Designing a minibinder against a fungal Sm protein F

Target, Sm protein F from sordariomyceta: MSFVPINPRPFLQNLVNEEVIIRLKWGGQTEYKGKLVSIDSYMNIQLSGAEEWIDSEMTSTLGQVLIRCNNVLYISAAQIKKEEDDTKMEG

Starting binder, 72 residues: GKYLKIYLSDGESFVVYQDKNKKIVVEIAGGRVRLFVFDSEGRFVRIYNFPKDEITQEELEDFVEEIIKELQ

Predicted complex (target, then binder):
Amino acid sequence: MSFVPINPRPFLQNLVNEEVIIRLKWGGQTEYKGKLVSIDSYMNIQLSGAEEWIDSEMTSTLGQVLIRCNNVLYISAAQIKKEEDDTKMEG
Amino acid sequence: GKYLKIYLSDGESFVVYQDKNKKIVVEIAGGRVRLFVFDSEGRFVRIYNFPKDEITQEELEDFVEEIIKELQ
Repeated sequence: MSFVPINPRPFLQNLVNEEVIIRLKWGGQTEYKGKLVSIDSYMNIQLSGAEEWIDSEMTSTLGQVLIRCNNVLYISAAQIKKEEDDTKMEG
Repeated sequence: GKYLKIYLSDGESFVVYQDKNKKIVVEIAGGRVRLFVFDSEGRFVRIYNFPKDEITQEELEDFVEEIIKELQ
């Protein structure tokens, strides 16, 4: 059966201007969360409003960040499921 | 209706697991292994990227199984 290769570029471009999480290969559980400004075909990434998270704790707010592709473990859309804790606060 | 099959050939992508809630596709190109995760509506969820020389086929299969369990 013939198999047509999947072009990942449209999927990555759909994340531009969306909030994403970038997980790094190193440093334990290091993640950057921010708005995706650009991503190239090598997966070099530019974020704005970026936050650095290490072991699930925010360690820095960085503003604009350039992440070289060789450091990236994964890119995830951040908005997928955030509405668990909005069950109405009555105090 | 799910199967796990990984082809480690440059320039190929193929479905390694699919059920009603998610699809995981592997692409191998340029010395890299990429995992694409999609939801039930085909929307992009996540992409993983490994250098090909840093992951074996067995480790990749184990990693895919962990993703499947995480996304149950």

The target site took in the N-terminal stretch from Phe3 to Asn7, a helix bearing Pro8, Arg9, Phe11 and Leu12, nearby Met43 and Lys25, and the strand from Leu73 to Ala77. Every structure and binding effect here was computed, not measured. The starting binder could not be placed on the target with confidence.

1. The Arg34 to Leu, Phe44 to Leu variant was predicted to bind better than the start. A credible complex appeared, with binder Leu44, on strand 5, against the target's Phe11, Leu12 and Leu15, while Leu34, on strand 4, grazed target Arg9 and Met43. Removing a positive charge near Arg9 may also have helped. Both mutations were kept.

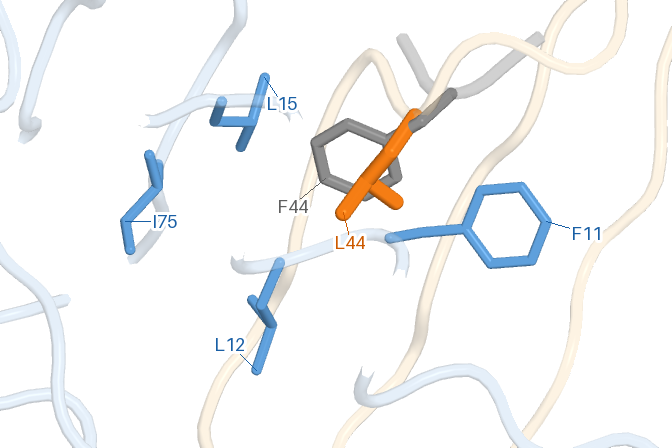
Phe44 to Leu by target Phe11, Leu12 and Leu15, with the old side chain gray, the new one orange and the target's residues blue. Throughout, dashed lines are the polar contacts of just the one model drawn; the text counts only contacts that most of the models share.

2. With Tyr7 to His, Glu27 to Lys and Ile47 to Leu, the complex was expected to form far less readily than with the best design so far. No reliable placement remained. Binder Glu27 had formed a salt bridge with target Arg9, which lysine would probably repel, and Ile47 had nestled against target Leu12, Met43 and Ile75. The set was discarded.

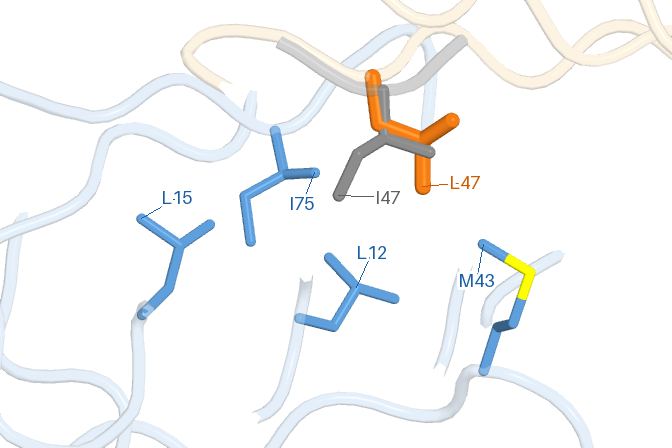
Ile47 to Leu among target Leu12, Leu15, Met43 and Ile75.

3. Ser13 to Asp with Tyr48 to Phe loosened the predicted hold, and the binder's position again became uncertain. Ser13 had touched target Pro8 and hydrogen bonded to the backbone of target Ile6, where a charged aspartate may fit poorly. Tyr48 had rested on target Tyr74. Neither mutation was kept.

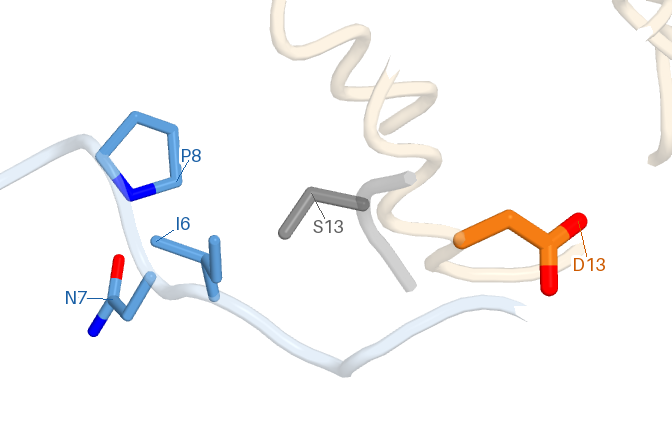
Ser13 to Asp beside target Ile6, Asn7 and Pro8.

4. Ile47 to Val, on its own, was a predicted upgrade and was carried forward. Like isoleucine, valine met target Leu12, Met43 and Ile75 and paired with the Ile75 backbone. Those unchanged contacts did not explain the gain, though a smaller side chain that still favors a strand may fit more comfortably.

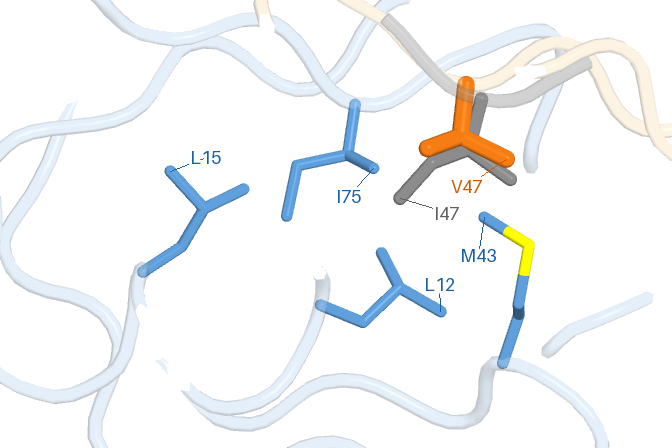
Ile47 to Val facing target Leu12, Met43 and Ile75.

5. The Ser9 to Leu, Phe14 to Tyr, Pro51 to Met variant gained predicted affinity, and all three stayed. Little changed at the interface: Leu9 had no lasting partner, Tyr14 just reached target Val4, and Met51 brushed target Lys25 as proline had. The source of the gain was unclear.

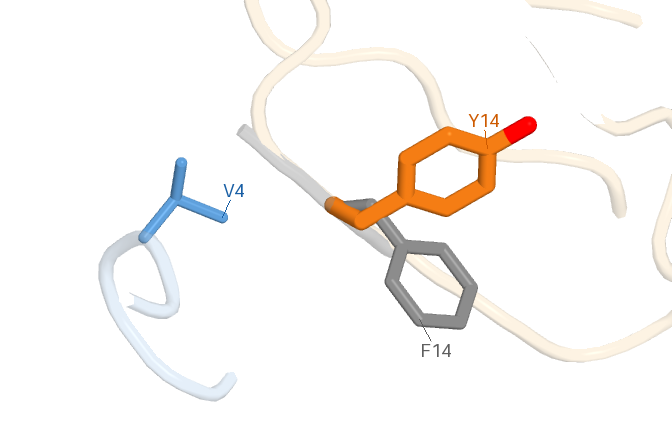
Phe14 to Tyr near target Val4.

6. The Ile24 to Leu, Val25 to Ile variant was judged about equivalent to the best design so far in modelled binding. On strand 3, position 24 stayed clear of the target, while the longer Ile25 reached target Ile6 and Pro8. The added contact brought no evident benefit, and the pair was dropped.

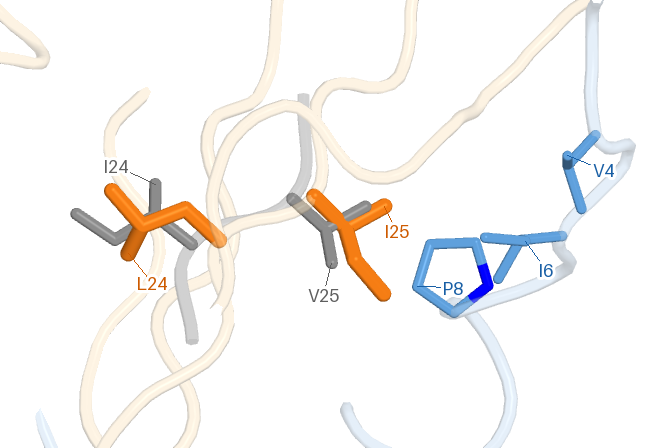
Val25 to Ile and Ile24 to Leu, with target Val4, Ile6 and Pro8.

7. With Tyr48 to Trp, the complex was expected to form about as readily. Tyrosine had leaned on target Tyr74, and the larger ring also covered target Leu73. There seemed to be room for bulk but no reward for it, so tyrosine stayed.

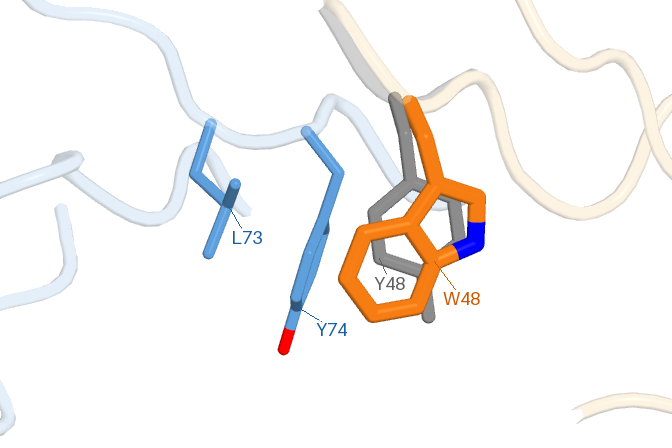
Tyr48 to Trp against target Leu73 and Tyr74.

8. Leu34 to Phe, Phe38 to Met and Phe50 to Tyr left the modelled hold looser and were rejected. Phe34 still met target Met43, and Met38 kept target Phe11 while adding Ile6. However, Tyr50 lost phenylalanine's contact with target Leu73, perhaps because its hydroxyl suited that nonpolar spot poorly, and binder Asn49 left target Met43. New contacts by binder Tyr14 and Met51 evidently did not compensate.

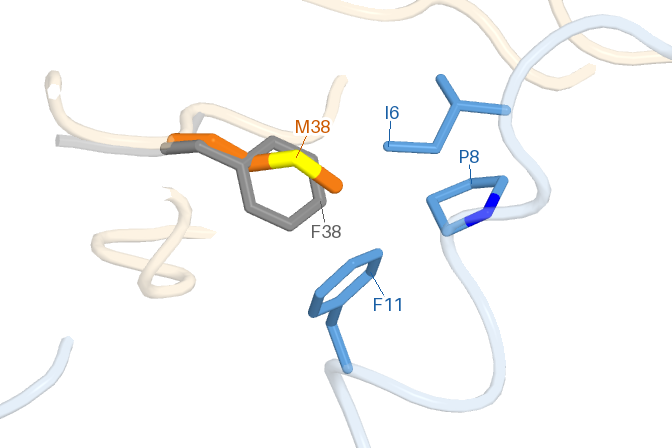
Phe38 to Met near target Ile6, Pro8 and Phe11, with the old binder laid onto the new pose.

9. Val25 to Ile combined with Tyr48 to Trp was computed to be roughly neutral for binding. Ile25 picked up target Pro8, and Trp48 again spanned target Leu73 and Tyr74. Together they did no more than in their earlier designs, and neither was adopted.

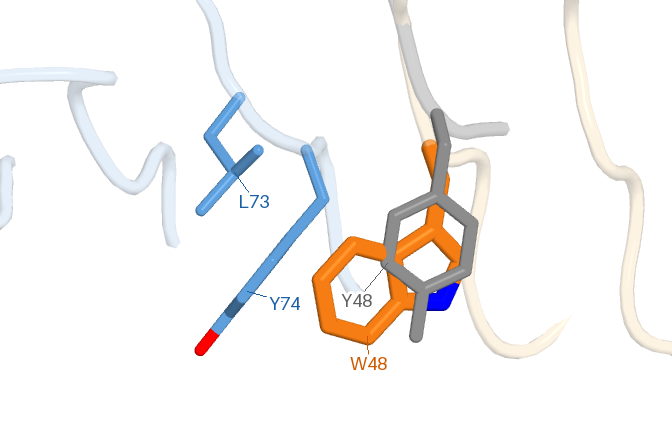
Tyr48 to Trp beside target Leu73 and Tyr74.

10. The Glu27 to Tyr, Val45 to Leu, Asn49 to Trp variant lost a great deal of predicted affinity and was discarded. Tyr27 exchanged the salt bridge to target Arg9 for contact with Pro8. Trp49 reached target Ile75 but gave up asparagine's hydrogen bonds to the backbone of target Cys69 and Val72. Binder Leu44, Arg46 and Val47 also shed contacts. Leu45 preserved valine's backbone bonds, so the lost polar interactions were the likelier cause.

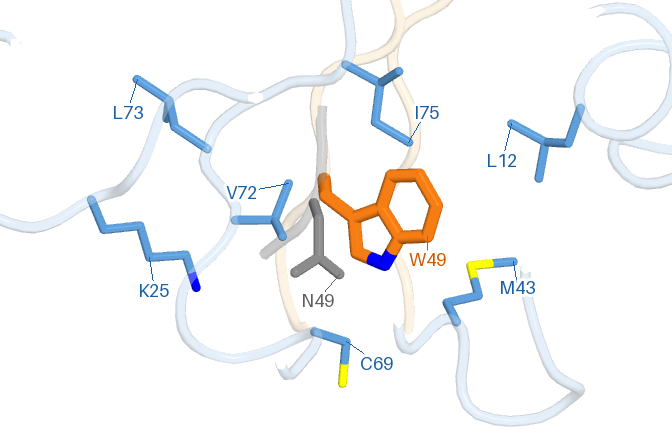
Asn49 to Trp among target Met43, Cys69, Val72, Leu73 and Ile75.

11. The Lys23 to His, Leu44 to Phe, Tyr48 to Phe variant was predicted to bind worse and was not kept. Position 23 stayed off the interface, and Phe48 retained target Tyr74. Phe44 traded target Leu12 for Leu15, binder Val47 lost target Leu12 and Met43, and binder Arg46 lost its hydrogen bond to target Ser76. The ring at 44 may have wedged the strand away, which would agree with design 1.

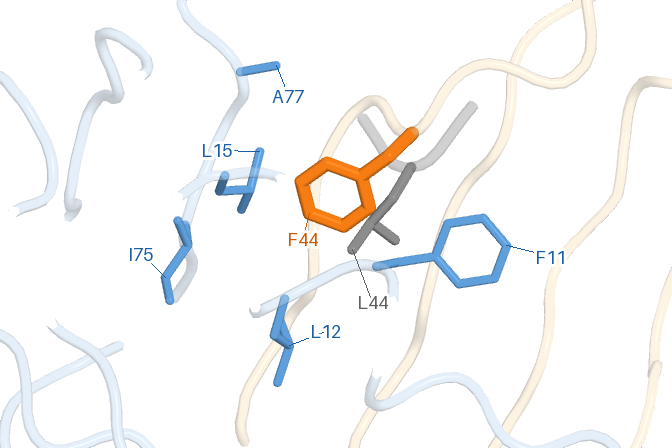
Leu44 to Phe near target Phe11, Leu12 and Leu15.

12. With Glu12 to Val, Gln18 to Arg and Gly42 to Met, the complex was expected to form more readily, and all three were retained. Val12 and Arg18 found no stable partners, and the loop residue Met42 only skimmed target Ile6 and Phe11. The binder shifted, though: Ser13 left target Pro8, Lys5 met target Phe3, and Tyr7 met target Pro5 and hydrogen bonded to the Ile6 backbone. Engaging this N-terminal stretch plausibly explained the gain.

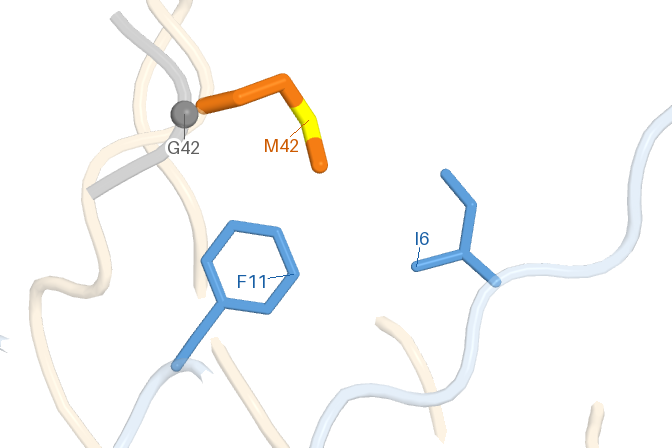
Gly42 to Met by target Ile6 and Phe11, with the old binder laid onto the new pose.

13. Leu9 to Lys, Phe38 to Ile and Asn49 to Leu left the predicted hold much looser and were dropped. Lys9 lost the contact leucine had by now made with target Asn7, and Ile38 kept target Phe11 but not Pro8. Leu49 touched target Cys69 but, lacking an amide, could not reproduce asparagine's bonds to Cys69 and Val72. The binder moved again, undoing the contacts that Lys5 and Tyr7 had gained.

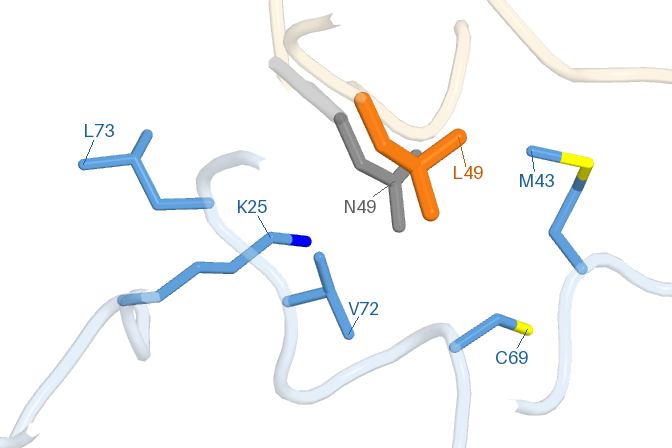
Asn49 to Leu near target Met43, Cys69, Val72 and Leu73.

14. Tyr48 to Trp, now on the updated binder, was about neutral for predicted binding. The ring added target Leu73 to Tyr74 as before, and binder Glu54 formed a salt bridge with target Lys25. Neither made a clear difference, so Tyr48 remained.

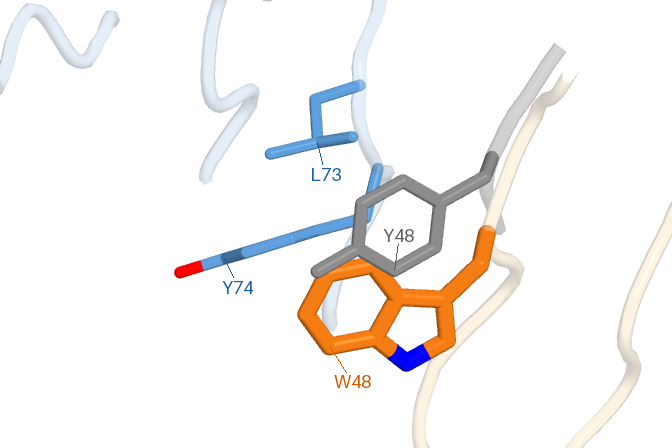
Tyr48 to Trp over target Leu73 and Tyr74.

15. The Lys20 to Glu, Phe36 to Asp variant lost much of its predicted affinity, with no dependable complex left, and was rejected. Lys20 had been in a loop off the interface, whereas Phe36 had covered target Pro8, Arg9 and Leu12. Replacing that broad nonpolar ring with a small charged group probably did the damage.

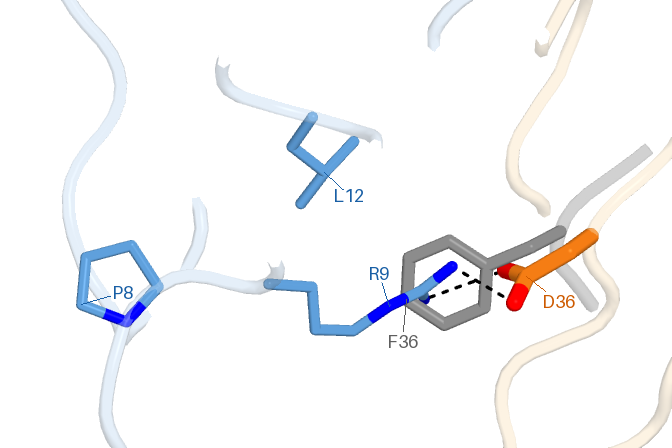
Phe36 to Asp facing target Pro8, Arg9 and Leu12.

16. The Asn21 to Thr, Phe38 to Tyr variant was judged far worse in modelled binding and was discarded. It could not be positioned reliably. Asn21 had made no regular target contact, while Phe38 had sat against target Pro8 and Phe11. A hydroxyl may be hard to bury there, although an effect on the binder's loop could not be excluded.

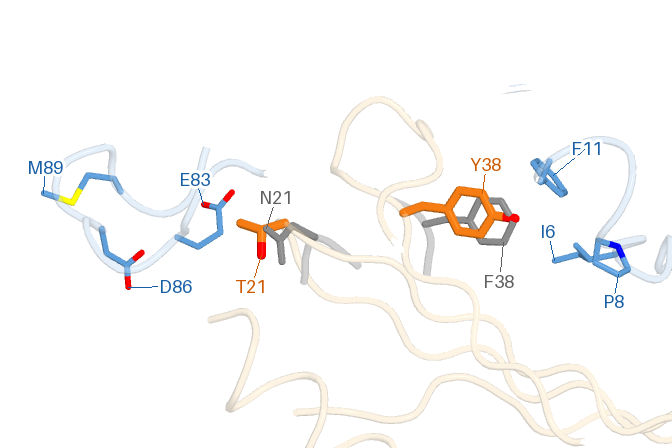
Phe38 to Tyr and Asn21 to Thr, with target residues including Ile6, Pro8 and Phe11.

17. With Asp39 to Leu and Val45 to Leu, the complex was expected to form more readily, and both were kept. Leu39 lightly touched target Ile80, while Leu45 lost valine's contact with it but held the backbone bonds to target Ser76 and Ala77. Binder Tyr48 and Phe50 gained target Leu73, and Glu54 paired with target Lys25. Strand 5 may have seated better, but neither mutation could be credited alone.

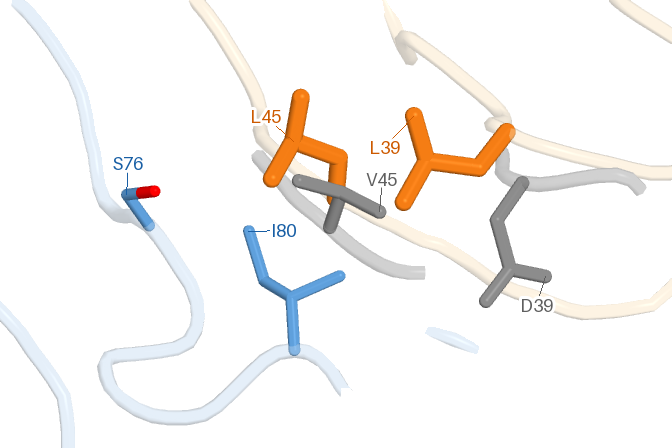
Val45 to Leu and Asp39 to Leu near target Ser76 and Ile80.

Design 17 was the best overall, with a confidently modelled interface and far better predicted binding than the start.

Its sequence: GKYLKIYLLDGVSYVVYRDKNKKIVVEIAGGRVLLFVFLSEMRLLRVYNFMKDEITQEELEDFVEEIIKELQ

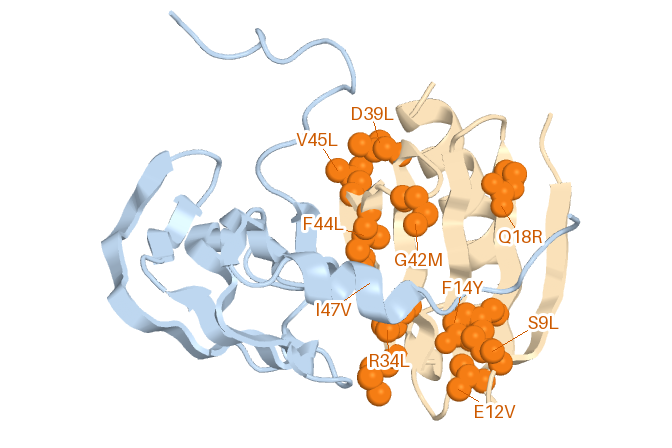
The whole final complex, with the target pale blue, the binder pale orange and side chains that differ from the start as orange spheres.

The predictions favored a binder that pairs a strand with target Leu73 to Ala77, through the backbone of binder positions 45, 47 and 49, and covers the neighboring helix with nonpolar side chains. That meant Phe36 and Phe38 over target Pro8, Leu12 and Phe11, with compact aliphatic residues at 34, 44 and 47. Only Val47 was shown to help in isolation.

Around that core, the favored binder had Glu27 opposite target Arg9, Asn49 bonding to the backbone of target Cys69 and Val72, Phe50 on target Leu73, and Tyr7 along the target's N-terminal stretch. Tyrosine or tryptophan served about equally at 48, and enlarging 25 brought no clear gain.

As far as these mostly combined mutations could show, the things to avoid were losing the acid at 27 or the amide at 49, putting a charge at 36, adding a hydroxyl at 38 or 50, and placing a ring at 44.